# Tuning a nanobody against a DsrE/DsrF-like protein

The starting design was a 123-residue nanobody, modelled with all three of its binding loops against a DsrE/DsrF-like family protein.

Target sequence: MRRTLTVTWRPRTSDPPPCAVCSDSGLAFLELLSSVIPVLERDGIGVVFGKELSGPDISTDDRGFFLNDRPLEDLLRECDRAQFICHSSRCQAFVPAVEIVRDEQGARCIRAPEMLFRKAILLSLE

Starting nanobody: EVQLLESGGGEVQPGGSLRLSCAASGFTFRIFVMSWYRQAPGKQREWVSIINGQGRTKYAESVKGRFTISRDNAKNTLYLQMSSLRAEDTAVYYCAKGKGFDYLDPDEDPAYWGQGTLVTVKP

The predicted pose of the binder on its target:
């Protein structure tokens, strides 16, 4: 279990903050993180916000937030698939709970249930 | 519960200085963009200055060079140092919590506002 959660984002500095929103509550991921940080810190996990993800070669990645260098989008999808359970030979097709939507300007927004965001934070610490 | 409590307002002569403070609680202060706004009587609230969690700043043109925004993340406190004050700076000053972490967007509406502190620059 990692003792540090490093939060960074793409694109780095010049554009609106990455859009990640809890689909069930409308709560922005950053607001959710604000409520989770005290709990993590009480458990001895330091939360650090980096000024940038890495050097100058991060050119086209626009996937938004990264937790311990893993894209939040990837963490969410992994948690989403992990909670899909097939109990019989008649399993329904996997229906993703993680969505990528685009606004009128084409900007990406990740939407997922709040519980998946919480699981993604925990997954980033494994 | 998010709370923003401004202090430090008062009366001052033209050319004088004041330091405003905003005590913040109910959220993880260090990760949010914070800003100052002001509202003169009969006018719309206008943006004054903004600062991110790492100390990057922007200023409205009307206050640039005279006002300094700063923050103390250990004390959960936002500051506005005002110098060379003028009559047109008379307003109620508001502390505001942003929605974002790093991006300094003066046009984004804040998530929460304080109650305000009155600054009066005497004629």
């Amino acid at each position: 279990m990692r003792r540090t959660l490093t939060v960074t984002w793409r694109p780095r500095t010049s554009d609106p903050p990455p859009c990640a929103v809890c689909s069930d509550s409308g709560l922005a991921f950053l607001e959710l993180l604000s409520s989770v940080i005290p709990v993590l810190e009480r458990d001895g996990i330091g939360v650090v916000f980096g000024k940038e993800l890495s050097g100058p070669d991060i050119s086209t990645d626009d996937r938004g937030f990264f937790l311990n260098d893993r894209p939040l989008e990837d963490l969410l999808r992994e948690c989403d698939r992990a909670q899909f359970i097939c109990h019989s030979s008649r399993c329904q097709a996997f229906v993703p709970a993680v969505e990528i939507v685009r606004d009128e300007q084409g900007a990406r927004c990740i939407r997922a249930p709040e519980m998946l965001f919480r699981k993604a934070i925990l997954l980033s610490l494994e | 519960e998010v709370q923003l409590l401004e202090s430090g307002g008062g009366e001052v002569q033209p050319g004088g200085s004041l330091r405003l403070s905003c005590a913040a609680s109910g959220f993880t202060f260090r990760i949010f963009v914070m800003s100052w706004y002001r509202q003169a009587p009969g006018k719309q609230r206008e943006w004054v200055s903004i600062i991110n969690g790492q100390g990057r700043t922007k200023y409205a043109e009307s206050v640039k060079g005279r006002f300094t925004i700063s923050r103390d993340n250990a004390k959960n406190t936002l500051y506005l140092q005002m110098s060379s004050l003028r009559a047109e700076d008379t307003a109620v000053y508001y502390c505001a919590k942003g929605k974002g972490f790093d991006y300094l967007d003066p046009d984004e509406d804040p998530a929460y506002w304080g109650q305000g502190t009155l600054v009066t620059v005497k004629p």

The first loop, CDR1, lay along a target helix, with T28, I31 and F32 gathered around the target's S34 and R30 reaching the target's E41. In CDR2, Q54 hydrogen-bonded to a target strand at F49. CDR3 paired K97 with the target's E31, set F101 against the target's W9, L30 and F49, and rested Y103 on a target loop.

All structures and binding changes described here were computed, and none was confirmed by measurement. Each variant made one swap in the best design so far, called the baseline.

## T28I

From what the model says, T28I likely diminished binding sharply. This CDR1 threonine had hydrogen-bonded with the target's S34 and nestled against both S34 and I37. Isoleucine keeps the branched shape but adds bulk and has no hydroxyl, and the variant could not be placed reliably on the target. The helix may need threonine's particular mix of shape and polarity.

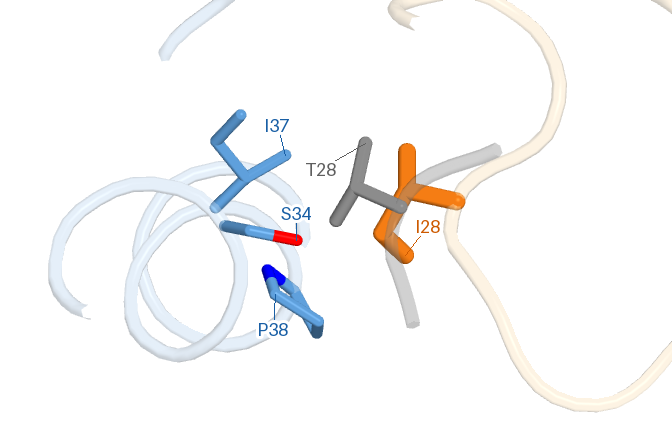
T28I, with the old side chain in gray, the new one in orange, and target residues S34, I37 and P38 in blue. Each close-up shows one of several predicted models, with close polar atoms joined by dashes; the text counts only contacts that most of the models share.

## Y103S

Y103S probably improved binding, according to the prediction, and it became the baseline. The CDR3 tyrosine had lain across the target loop from S14 to P17, whereas the small serine made no lasting contact. The contacts alone do not explain why giving up that packing helped.

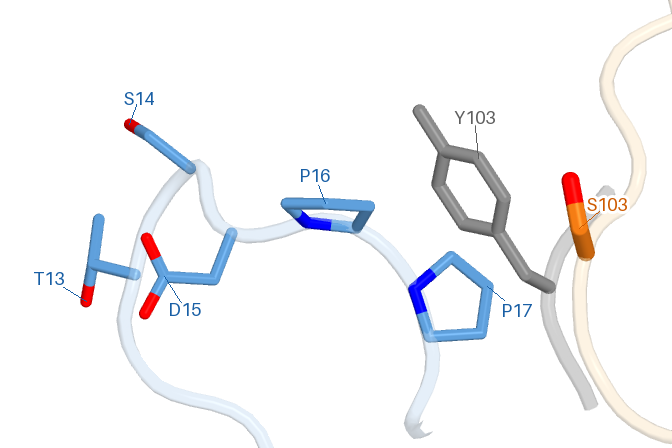
Y103S beside the target stretch from T13 to P17.

## I31Y

When I31Y was tried, modelled binding dropped steeply. In CDR1, isoleucine had fitted between the target's helix, at S34 and I37, and F49 on its strand. Tyrosine left the binding arrangement uncertain, perhaps because a long, flat ring is the wrong shape for that space.

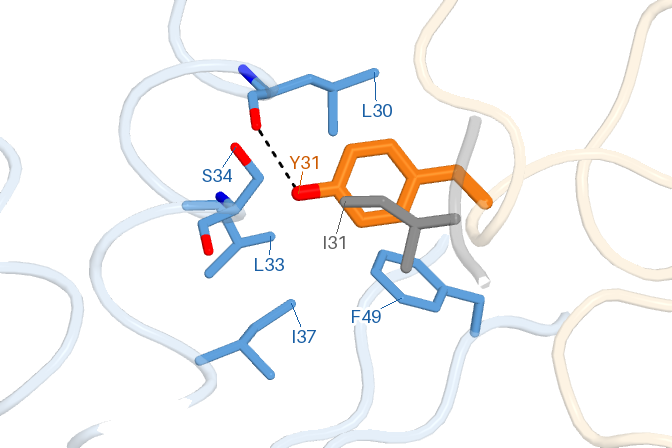
I31Y among target residues L30, L33, S34, I37 and F49.

## R30F

By the model's account, R30F likely weakened binding a great deal. This CDR1 arginine had done two jobs, forming a salt bridge with the target's E41 and a hydrogen bond to the backbone of its V47. A phenylalanine side chain can do neither, which may be why no convincing complex emerged.

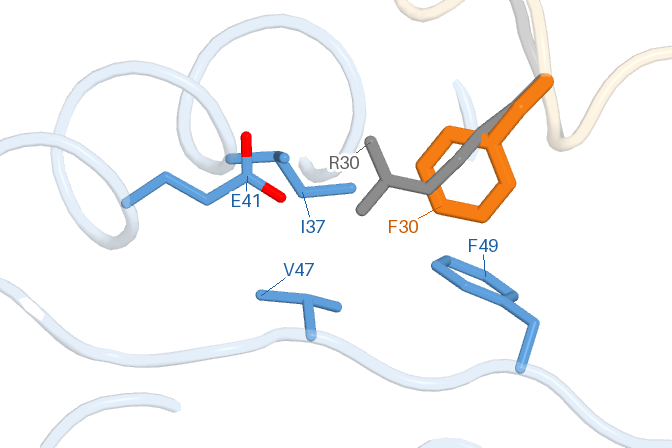
R30F, laid onto the baseline pose, near target residues I37, E41, V47 and F49.

## F101T

F101T probably impaired binding severely, going by the calculation. In the baseline, this CDR3 ring pressed against the target's W9 and L30. Threonine touched the target's F49 instead, and the neighbouring binder residue D102 lost its own contact with W9. A large nonpolar side chain seems better suited to covering this greasy patch.

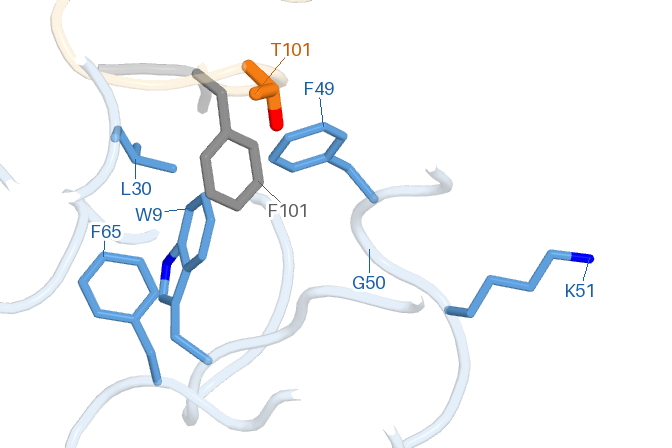
F101T with target residues W9, L30, F49 and F65.

## I31E

With I31E, predicted binding fell heavily. Isoleucine's packing against the target's S34, I37 and F49 gave way to a complex the model could not settle. Glutamate changes the shape and brings a charge into largely nonpolar surroundings, where shedding water would probably be costly.

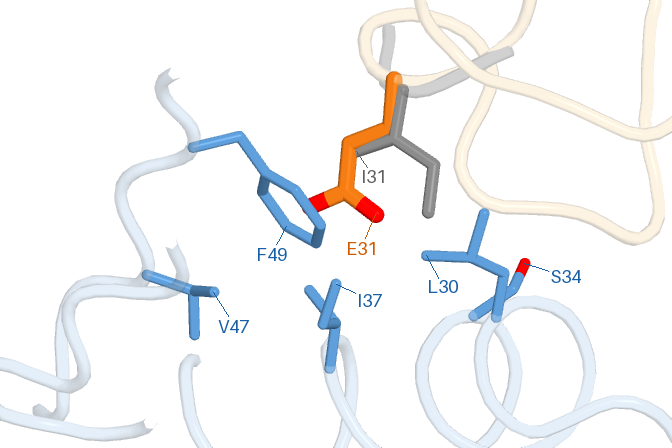
I31E, overlaid on the baseline pose, with target residues L30, S34, I37 and F49.

## I31W

The model indicated that I31W likely diminished binding greatly, and it offered no dependable placement for the variant. Tryptophan is hydrophobic, like the target's I37 and F49, but its rigid double ring is far larger than isoleucine. Greasiness alone was apparently not enough for the space between helix and strand.

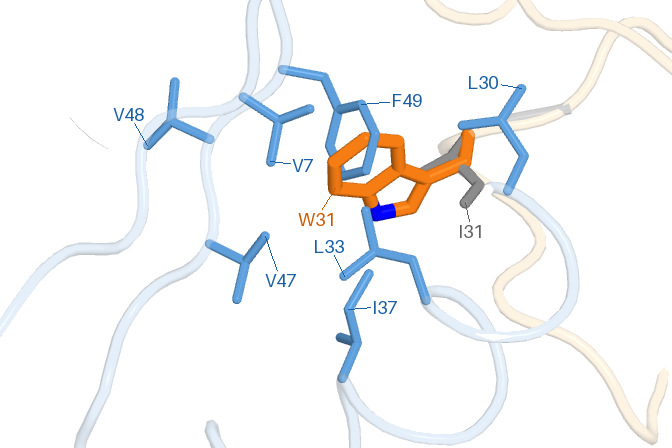
I31W, superimposed on the baseline pose, among target residues V7, L30, L33, I37 and F49.

## R30T

In the prediction, R30T probably did serious harm to binding. Threonine is polar, but it is short and uncharged, so it was unlikely to replace arginine's links to the target's E41 and V47. Where this variant would sit remained unclear.

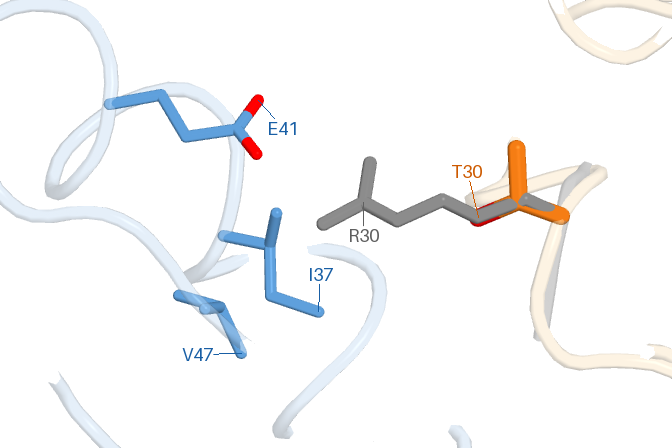
R30T, laid onto the baseline pose, with target residues I37, E41 and V47.

## R30K

R30K was tried next, and binding dropped sharply, per the model. Lysine kept the positive charge yet yielded no trustworthy complex. Arginine ends in a broad, flat group that donates hydrogen bonds in several directions, and lysine's single amine may be unable to serve the target's E41 and V47 together.

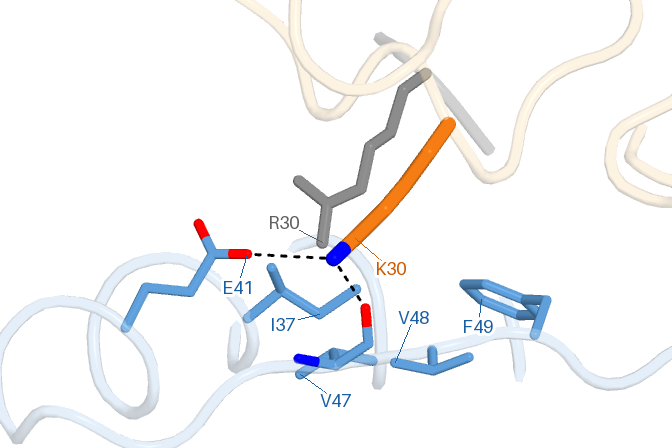
R30K near target residues I37, E41, V47 and F49.

## R30Q

From what the model says, R30Q likely reduced binding by a wide margin, with no clear docking position. Glutamine can donate hydrogen bonds, but it lacks arginine's reach and its charge for the target's E41. Taken together, the swaps here suggest that length, charge and bonding geometry were needed as a package.

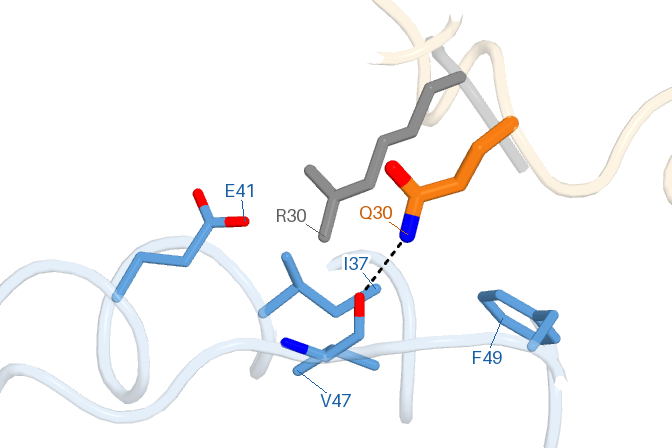
R30Q alongside target residues I37, E41, V47 and F49.

## I31L

I31L probably impaired binding badly, as computed. Leucine matches isoleucine in size and greasiness, differing in where the chain branches. Even so, the model no longer found a reliable fit against the target's S34, I37 and F49, which points to exact shape as the requirement at this position.

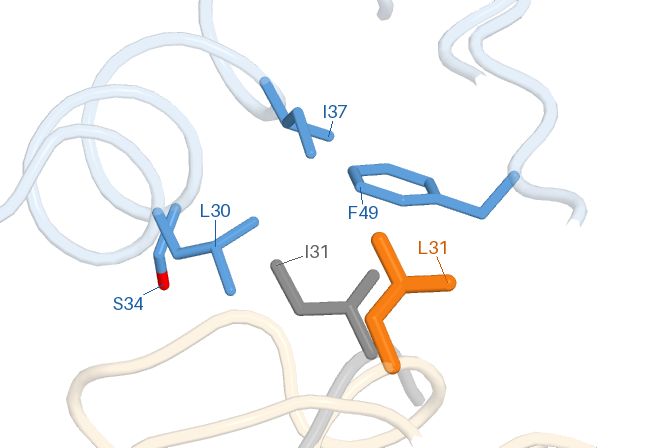
I31L, overlaid on the baseline pose, with target residues L30, S34, I37 and F49.

## T28S

On trying T28S, the model showed a large drop in binding and no well-defined complex. Serine retains a hydroxyl that could bond to the target's S34, but it lacks threonine's methyl group for packing near S34 and I37. Read alongside T28I, this suggests that both parts of threonine mattered.

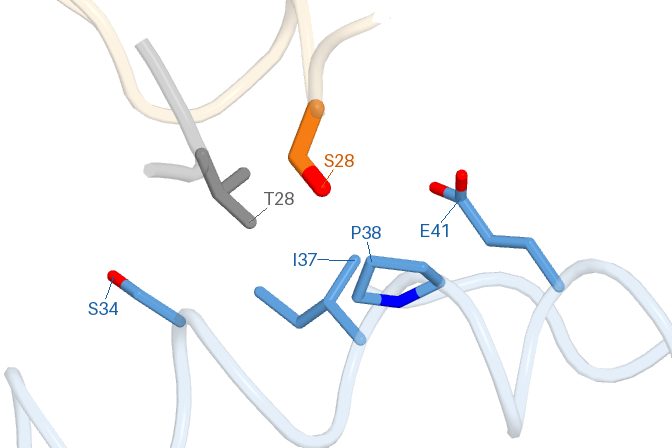
T28S beside target residues S34, I37, P38 and E41.

## K97R

According to the model, K97R likely had no real effect on binding. Arginine preserved the salt bridge from CDR3 to the target's E31, so either positive side chain seemed to serve. The binder's D102 also gained a salt bridge with the target's R12, without evident benefit. The baseline kept its lysine.

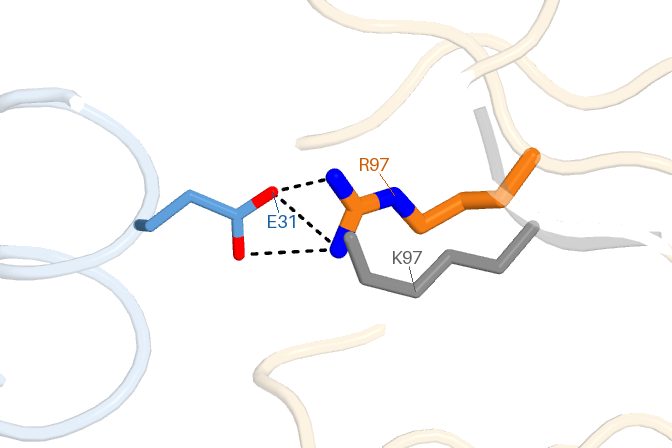
K97R and target residue E31.

## G100D

G100D probably strengthened binding, the prediction suggested, and it joined Y103S in the baseline. This CDR3 glycine had only grazed the target's L30, while aspartate settled against P17 in a target loop. The added contact may have helped, as may a less flexible CDR3. No salt bridge appeared for the new side chain, so the role of its charge was unclear.

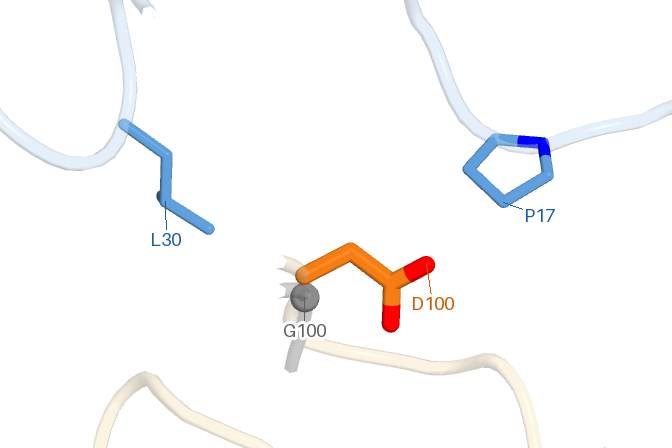
G100D with target residues P17 and L30.

## K97N

With K97N in place, computed binding fell steeply and the nanobody's position became uncertain. Lysine had paired with the target's E31, and the shorter, neutral asparagine cannot form that salt bridge. Since arginine was tolerated, the likely requirement is a positive charge on a long side chain.

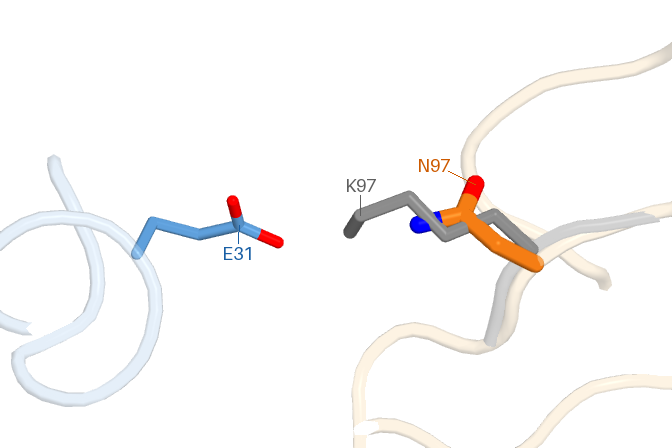
K97N, laid onto the baseline pose, near target residue E31.

## F101R

Judging by the model, F101R likely diminished binding drastically. In this baseline the phenylalanine leaned on the target's F49, and with arginine no credible arrangement was found. Arginine has plenty of bulk but carries a charge. Together with F101T, this suggests that the patch favors a side chain both large and nonpolar.

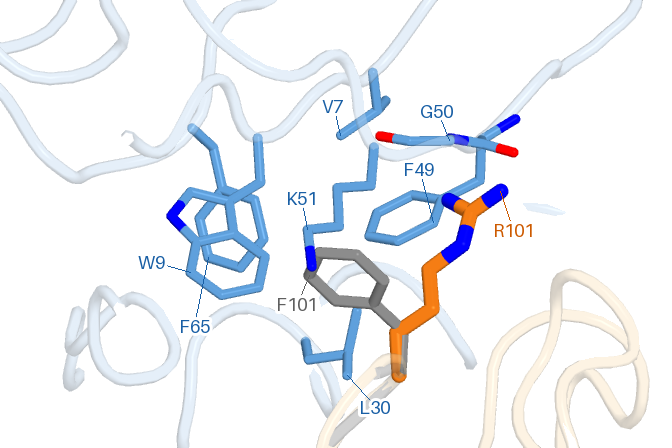
F101R, superimposed on the baseline pose, with target residues W9, L30, F49, K51 and F65.

## G53F

G53F probably improved binding, by the model's estimate, and it was kept. The CDR2 glycine had made no consistent contact, whereas phenylalanine lay along the target strand at F49, G50 and K51. The binder's F101 also regained contact with the target's L30. The new ring plausibly extended the hydrophobic interface over nearby strand surface.

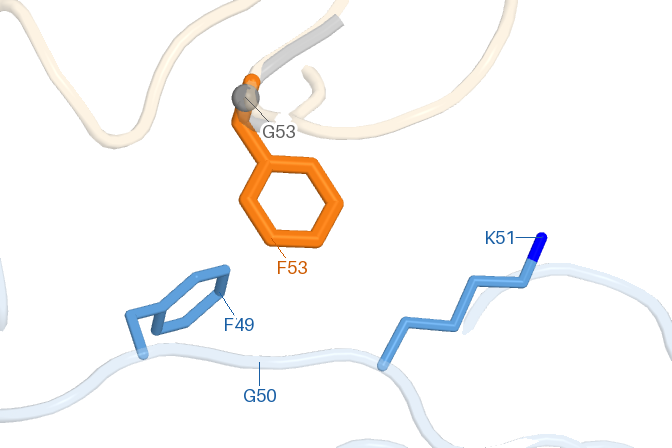
G53F against target residues F49, G50 and K51.

## The final design

The best design overall carried Y103S, G100D and G53F. It was predicted to bind far better than the start, and its interface was modelled with confidence.

Final nanobody: EVQLLESGGGEVQPGGSLRLSCAASGFTFRIFVMSWYRQAPGKQREWVSIINFQGRTKYAESVKGRFTISRDNAKNTLYLQMSSLRAEDTAVYYCAKGKDFDSLDPDEDPAYWGQGTLVTVKP

CDR1 kept its hold on the helix. The binder's F101 now sat among the target's W9, P18, L30, F49 and F65, while its D102 touched the target's W9 and formed a salt bridge with the target's K51. The starting hydrogen bond from the binder's Q54 was no longer among the contacts.

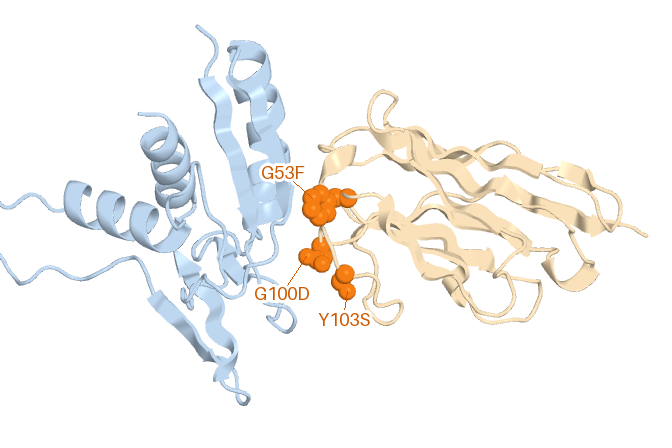
The whole final complex, with the target in pale blue, the nanobody in pale orange, and the side chains that differ from the start as orange spheres.

## What this target wants from a binder

The predictions favor a closely fitted CDR1. That means threonine at 28 to bond and pack at the target's S34, arginine at 30 to link the target's E41 and V47, and isoleucine at 31 between helix and strand. The binder's F32 also lay against the helix, though it was never varied.

In CDR3, they favor a long positive side chain at 97, facing the target's E31, and a large nonpolar one such as phenylalanine at 101. The room for improvement lay around this core, with phenylalanine at 53 in CDR2 to cover the target strand, aspartate at 100 beside the target's P17, and serine in place of tyrosine at 103.

The predictions argue against removing the charge at binder position 97, putting a small or charged residue at 101, or assuming that a similar side chain will do at 28, 30 or 31. Even T28S, R30K and I31L came with large losses in predicted binding.